# A nanobody against a BolA family transcriptional regulator

Target, a BolA family transcriptional regulator from a Rhodobiaceae bacterium: MTQVCQIIEQKLRDTYTPQYLHISDESHLHAGHSGARPEGETHFRVHMVAALFDAMNRIDRQRHVLDCLADELQGPVHALALKLQSPKEAEKT

Starting nanobody, numbered sequentially along the chain: QVQLQESGGGLVQPGGSLRLSCAASGSISSFYSLGWYRQPPGKQREWVATIDSGGRTYYADSVKGRFAISRDNAKNTVYLQMNDLKPEDTAVYYCNAQGSRRGSWGQGTQVTVSS

Predicted complex (target, then binder):
Amino acid sequence: MTQVCQIIEQKLRDTYTPQYLHISDESHLHAGHSGARPEGETHFRVHMVAALFDAMNRIDRQRHVLDCLADELQGPVHALALKLQSPKEAEKT
Amino acid sequence: QVQLQESGGGLVQPGGSLRLSCAASGSISSFYSLGWYRQPPGKQREWVATIDSGGRTYYADSVKGRFAISRDNAKNTVYLQMNDLKPEDTAVYYCNAQGSRRGSWGQGTQVTVSS
């Protein structure tokens, strides 16, 4: 687990207490493109299921998570792909 | 950056009540999410309650019916009314605000529920 990924995971677990959290570093899929770096950790995919999201529409969920991770987005992280579900939504498939 | 300061914690017997306050150094009316979290001894921080910009309130299952979050925009303060307190509610309670700029956390206030 890398330093940036560990920071992202800790912040998300602290803020959302998710029932499910999966984070993948997809930086290798963007090698040679603008924003990619040889060291990786610039492009992440996050799938998170959290009870708090029952309270929020899709736009508000995204805003909340982007605000939570603002330091990382100002720094090493260039892109986040987010899949943010309530437990009810995750049960429906 | 808005600074947040929690107060109102203390020692209380089971079944008792406390009201926590979270004073902000600036306007809270622009935050889209204001919330309370708690960290029980030896455990990870967990979400307790949220109030959104539209005034809707949301609660973790473990506190529904016992806790109430509210805010007073004129005083730039968020409250957590805690009723029917249980030993399991013992934790450091933190206030959190999320807005158009980076989110902010308070320093925490200790709540201890013991017989």

The structures and binding outcomes here are all predictions, with no measurements behind them.

## CDR3 and the tyrosines of CDR1 and CDR2

Scored G99S, with the starting nanobody as parent. Predicted verdict: about neutral. In CDR3, the backbone of G99 hydrogen-bonds to target D67, whereas serine holds no steady contact. Binder S33 gains packing against target H64, which may offset the loss. The parent stays.

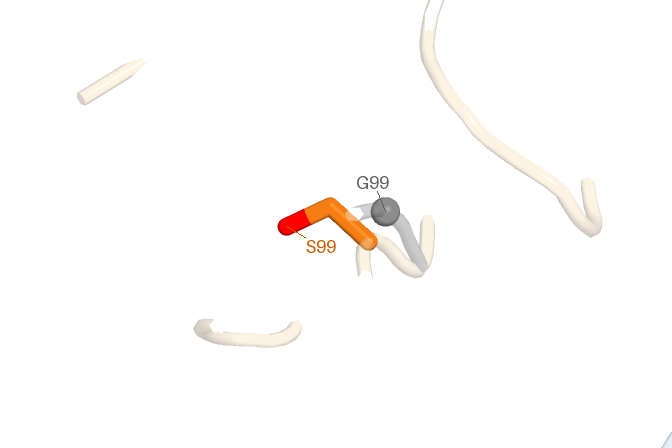
G99S, with the old binder laid onto the new pose, the old residue gray and the new orange; target residues, blue in close-ups, are too distant to appear. These views use one predicted model apiece and draw its polar contacts as dashes; the text follows the consensus of the predictions, so the two can differ.

Here's what I28K, S33L and Y58V do to this binder: they lower predicted affinity. In the parent, S33 of CDR1 hydrogen-bonds to target H64, Y58 of CDR2 rests on target A55, and I28 of CDR1 has no stable partner. Leucine cannot make serine's side-chain hydrogen bond, but the variant has no reliable placement, so the cause stays open.

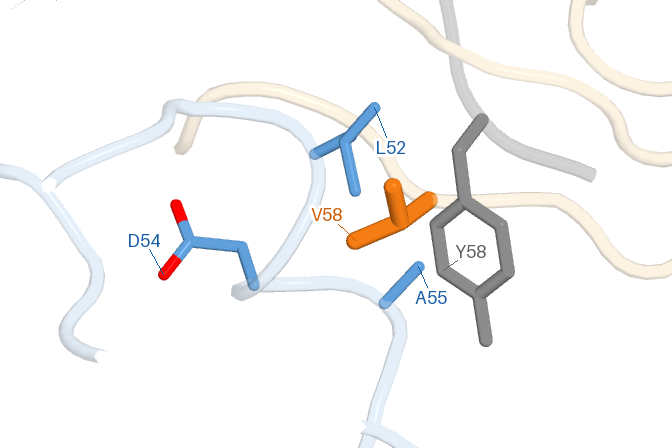
Y58V beside target L52, D54 and A55.

What R102S produces is essentially unaltered predicted binding. In CDR3, R102 forms a salt bridge with target D71, hydrogen-bonds to target Q74 and lies against target A70. Serine keeps none of this, while binder Q98 picks up target D14. The arginine's contacts seem to add little overall, as is common for exposed polar pairs competing with water. The substitution is not kept.

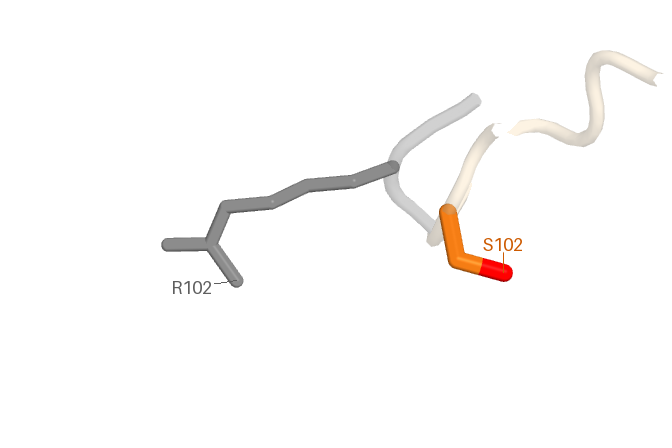
R102S, with the old binder laid onto the new pose and no target residue near enough to draw.

Scored Y58S. Predicted verdict: loss. The ring that lies against target A55 gives way to a small polar group, and the binder no longer docks convincingly. Position 58 probably needs some nonpolar surface to cover the alanine's methyl group.

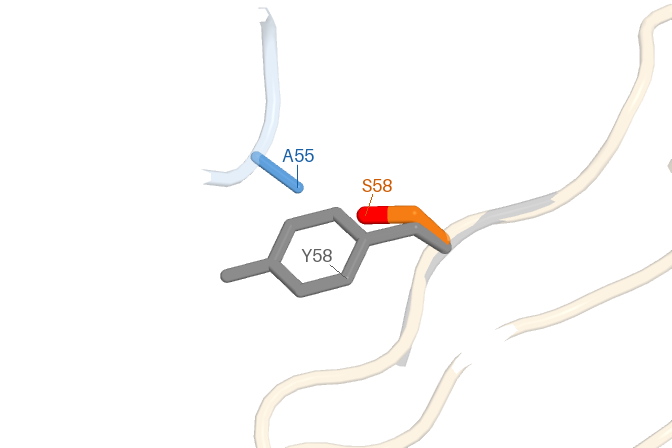
Y58S near target A55, with the variant laid onto the parent's pose.

Together, Y32E, Y58V and Q98H lower the expected affinity. In the parent, Y32 of CDR1 packs against target R63 and H64 and hydrogen-bonds to their backbone. Binder Q98 also leans on target H64, and Y58 on target A55. The variant's placement is uncertain, and this result alone cannot separate the substitutions.

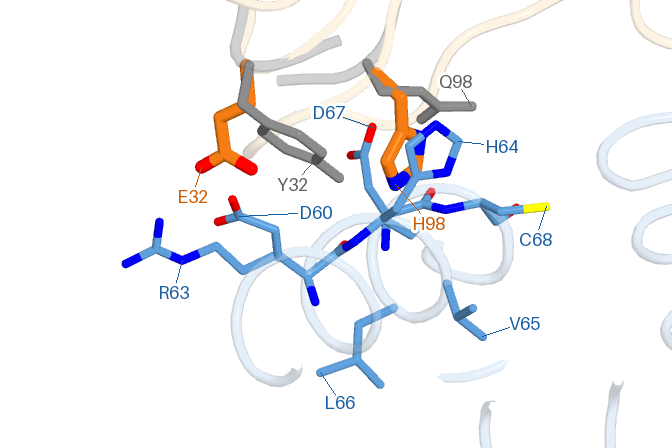
Y32E and Q98H laid onto the parent's pose, near target residues including D60, R63, H64 and D67.

What Y32E produces on its own is weaker predicted binding. No dependable pose remains once the ring is gone. Glutamate also brings negative charge toward the target helix bearing D60 and D67, so both lost packing and repulsion are plausible. This substitution could be enough to explain the preceding loss.

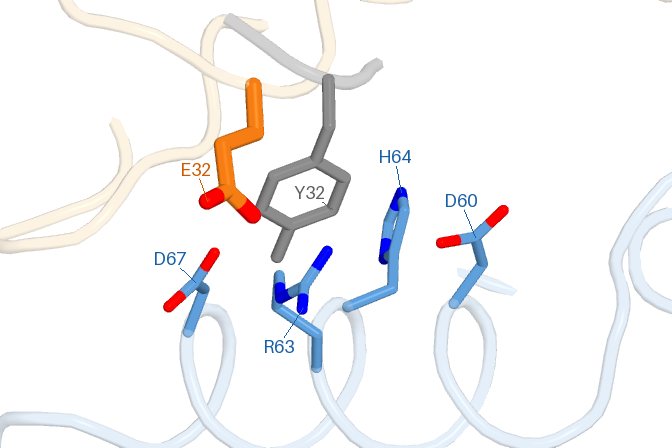
Y32E beside target D60, R63, H64 and D67.

## Around target A55 and H64

Scored S33L, Y58V and Q98H. Predicted verdict: gain. The binder shifts on the target. Position 33 trades its hydrogen bond to target H64 for leucine packing on target A55 and M56, a good nonpolar match. V58 sits against target D54 and A55, and H98 both packs against and hydrogen-bonds to target H64.

The framework gains contacts too: Q44 meets target R13 and hydrogen-bonds to target D14, whose backbone also bonds to binder R45. Binder T50 loses its contact with target L52.

The benefit appears to depend on the combination, since S33L and Y58V fare worse alongside I28K, as do Y58V and Q98H alongside Y32E. All three substitutions carry forward in the new parent.

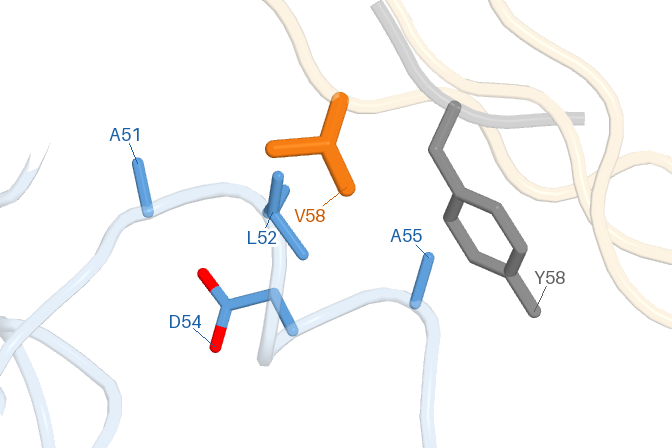
Y58V with target A51, L52, D54 and A55.

Here's what L33F, V58R and R101T do to this parent: they sharply lower predicted affinity. L33 and V58 both pack around target A55, while R101 in CDR3 only grazes target D67. A rigid ring and a long charged chain may fit poorly where the smaller aliphatic groups sit, but without a trustworthy pose no one substitution can be blamed.

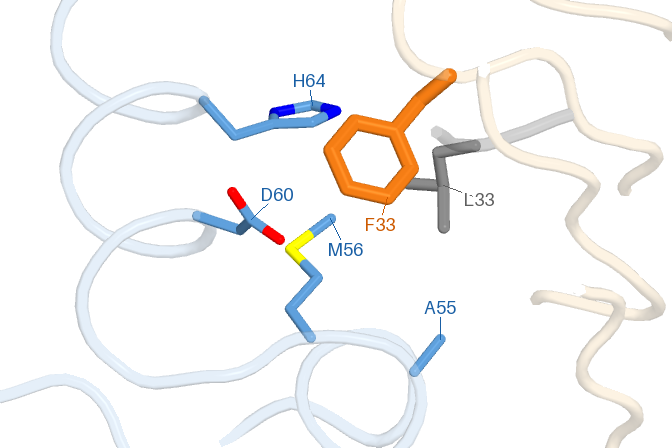
L33F among target A55, M56, D60 and H64.

What T57E produces in the model is much weaker binding. T57 in CDR2 has no lasting target contact and the variant cannot be placed with confidence, so contacts do not explain the result. One possibility is that extra negative charge is unwelcome in a loop facing target D54.

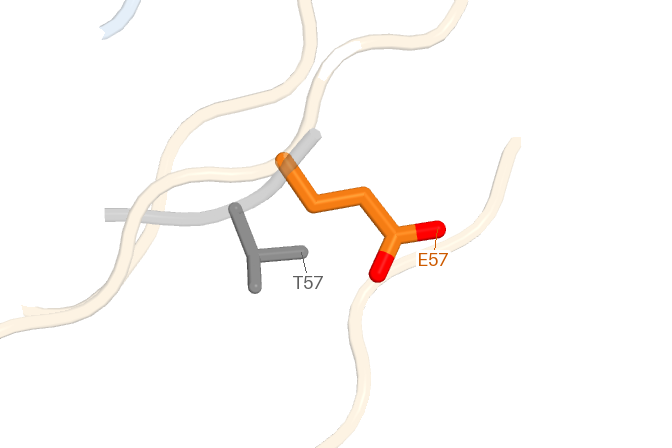
T57E, with no target residue within drawing distance.

Scored Y32E, now on the current parent. Predicted verdict: a large loss. In the shifted pose, Y32 lies against target D60 and H64, and with glutamate the binder finds no clear placement. An acid replacing a ring beside target D60 again suggests repulsion as well as lost packing.

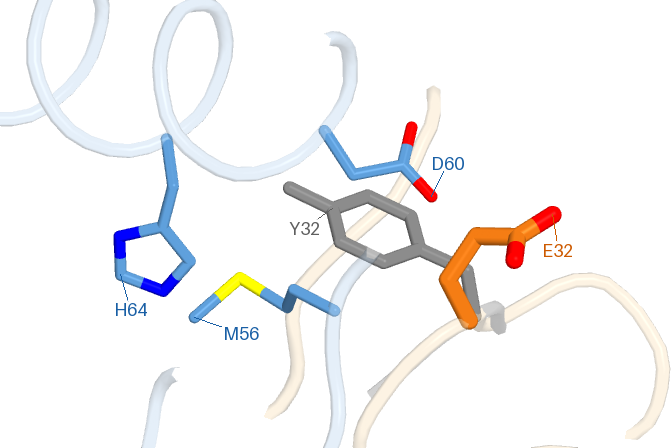
Y32E laid onto the parent's pose, near target M56, D60 and H64.

D52E, V58W and H98S together cut modelled affinity steeply. D52 in CDR2 only brushes target A55, and glutamate extends its charge farther out. Tryptophan adds much bulk where V58 meets target D54 and A55, and serine removes the ring that packs and bonds with target H64. Any of these could hurt, and there is no reliable pose to tell them apart.

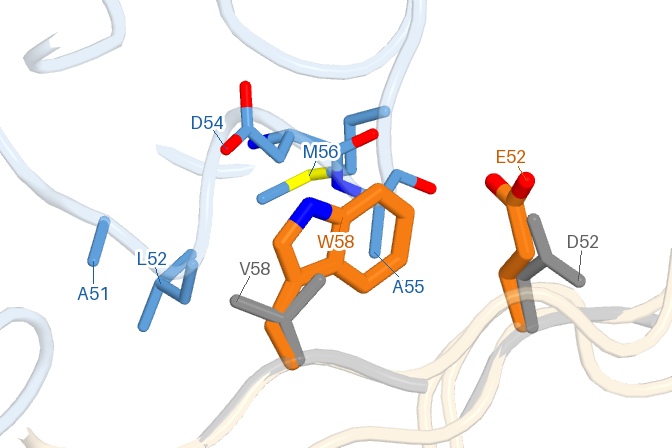
V58W and D52E laid onto the parent's pose, by target A51, L52, D54, A55 and M56.

What Y32F, R101F and G103A produce is far weaker predicted binding. In the parent, Y32 contacts target D60 and H64, while R101 and G103 skim target D67; the variant has no settled pose. Phenylalanine keeps the ring at 32, so the missing hydroxyl may matter. So may the loss of positive charge or glycine flexibility in CDR3.

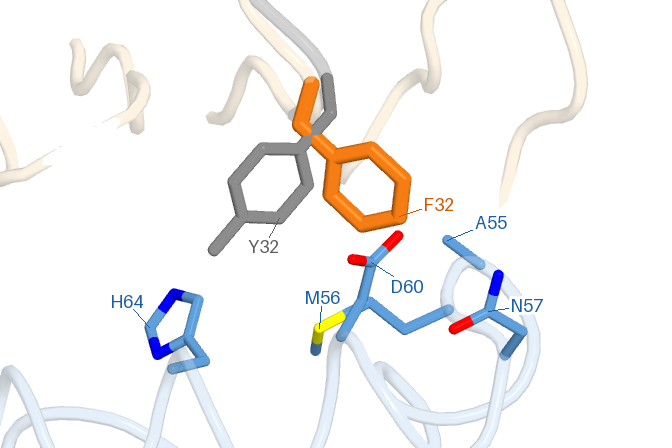
Y32F laid onto the parent's pose, near target residues including M56, D60 and H64.

## CDR2 and the edge of CDR3

Scored S30I, D52T and S100R. Predicted verdict: gain. T52 packs against target A55, which aspartate hardly reaches, and binder T50 regains target L52. Binder L33 loses target A55, and H98 loses its hydrogen bond to target H64. Positions 30 in CDR1 and 100 in CDR3 hold no steady contact before or after.

Threonine's methyl group plausibly suits the alanine better than a carboxylate does. Removing an acid and adding an arginine may also complement this acidic face, though neither effect is isolated. This variant becomes the parent.

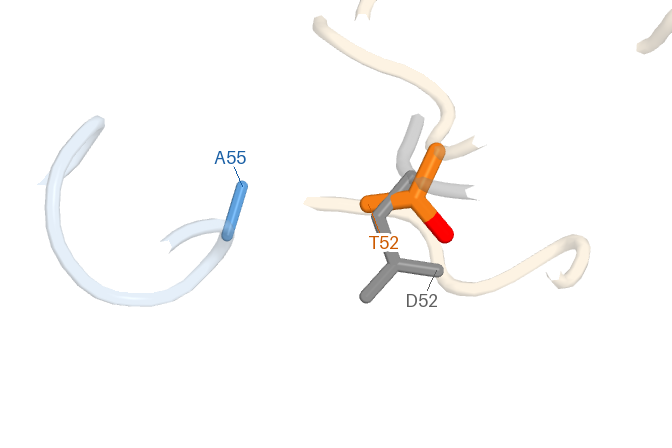
D52T next to target A55.

Here's what Y32Q, T52F and R56T do: they greatly lower predicted affinity. In this parent, Y32 makes only glancing contact with target H64, T52 rests on target A55, and R56 of CDR2 hydrogen-bonds to the backbone of target D54. The variant does not dock reliably. Phenylalanine may crowd position 52 and threonine may be too short at 56, but the lost tyrosine could also contribute.

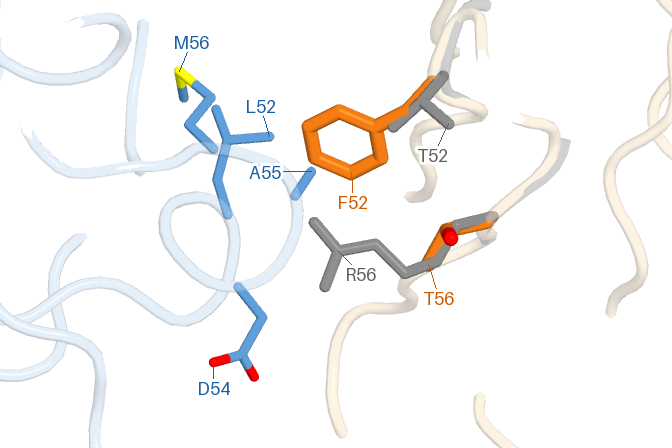
T52F and R56T laid onto the parent's pose, beside target L52, D54, A55 and M56.

What R102G produces is tighter predicted binding. The salt bridge to target D71 disappears and glycine merely grazes target D67, so the contacts do not account for the gain. Because serine here is about neutral in the starting design, glycine's backbone freedom may be what helps CDR3 settle, although the parents differ. R102G is carried forward.

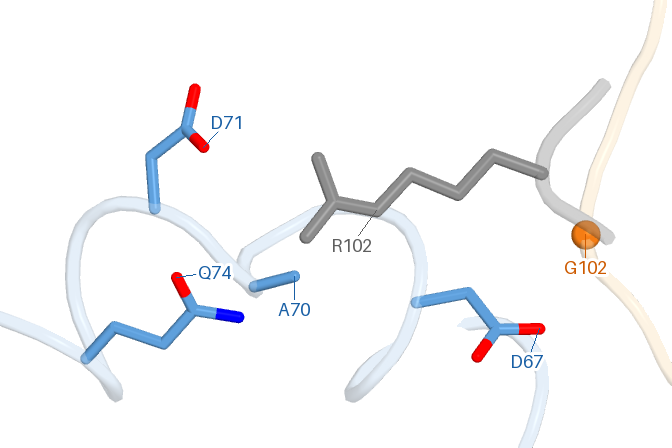
R102G with target D67, A70, D71 and Q74.

Scored Y32Q, T52A and V58I. Predicted verdict: a large loss. Q32 still contacts target D60, as Y32 does in this parent, and I58 keeps valine's contacts with target D54 and A55. A52, however, scarcely reaches target A55. Farther away, binder Q44 loses its packing on target R13, and both Q44 and R45 lose their hydrogen bonds to target D14. Modest loop changes may thus unseat the framework, though which substitution is responsible is unresolved. The parent stays.

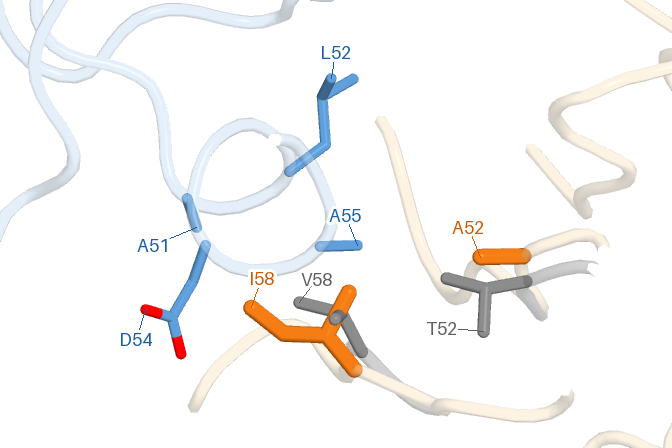
V58I and T52A beside target A51, L52, D54 and A55.

## The whole interface

The best design carries S30I, S33L, D52T, Y58V, Q98H, S100R and R102G. It is predicted to bind far better than the start, with a confidently modelled interface.

Final sequence: QVQLQESGGGLVQPGGSLRLSCAASGSISIFYLLGWYRQPPGKQREWVATITSGGRTVYADSVKGRFAISRDNAKNTVYLQMNDLKPEDTAVYYCNAHGRRGGSWGQGTQVTVSS

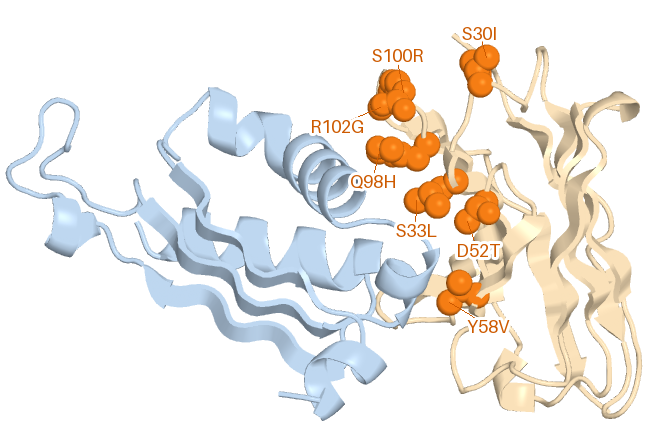
The final complex, with the target pale blue, the binder pale orange and side chains that differ from the start as orange spheres.

Around target A55, the predictions favor modestly sized side chains with nonpolar surface. Binder L33 covers target M56, T50 meets target L52, T52 meets target A55, and V58 spans target D54 and A55. Binder R56 adds a long side chain that bonds to the backbone of target D54.

Along the target helix from D60 to D67, they favor polar rings: binder Y32 against target D60, and H98 against target H64 and D67, with a hydrogen bond to the latter. Every variant replacing Y32 fares worse, though only glutamate is tested alone. At binder position 102, glycine is preferred to a salt-bridging arginine.

The unchanged framework carries the rest. Binder Y37 hydrogen-bonds to the backbone of target T15, Q44 and R45 engage target D14, and E46 and W47 meet target T17. The ring of W47 also covers target A51 and L52.

The predictions argue most directly against glutamate at binder positions 32 and 57, and serine at 58. Less certainly, because the evidence comes from combined substitutions, they disfavor phenylalanine at 33 or 52, arginine or tryptophan at 58, and loop changes that cost the framework its bonds to target D14.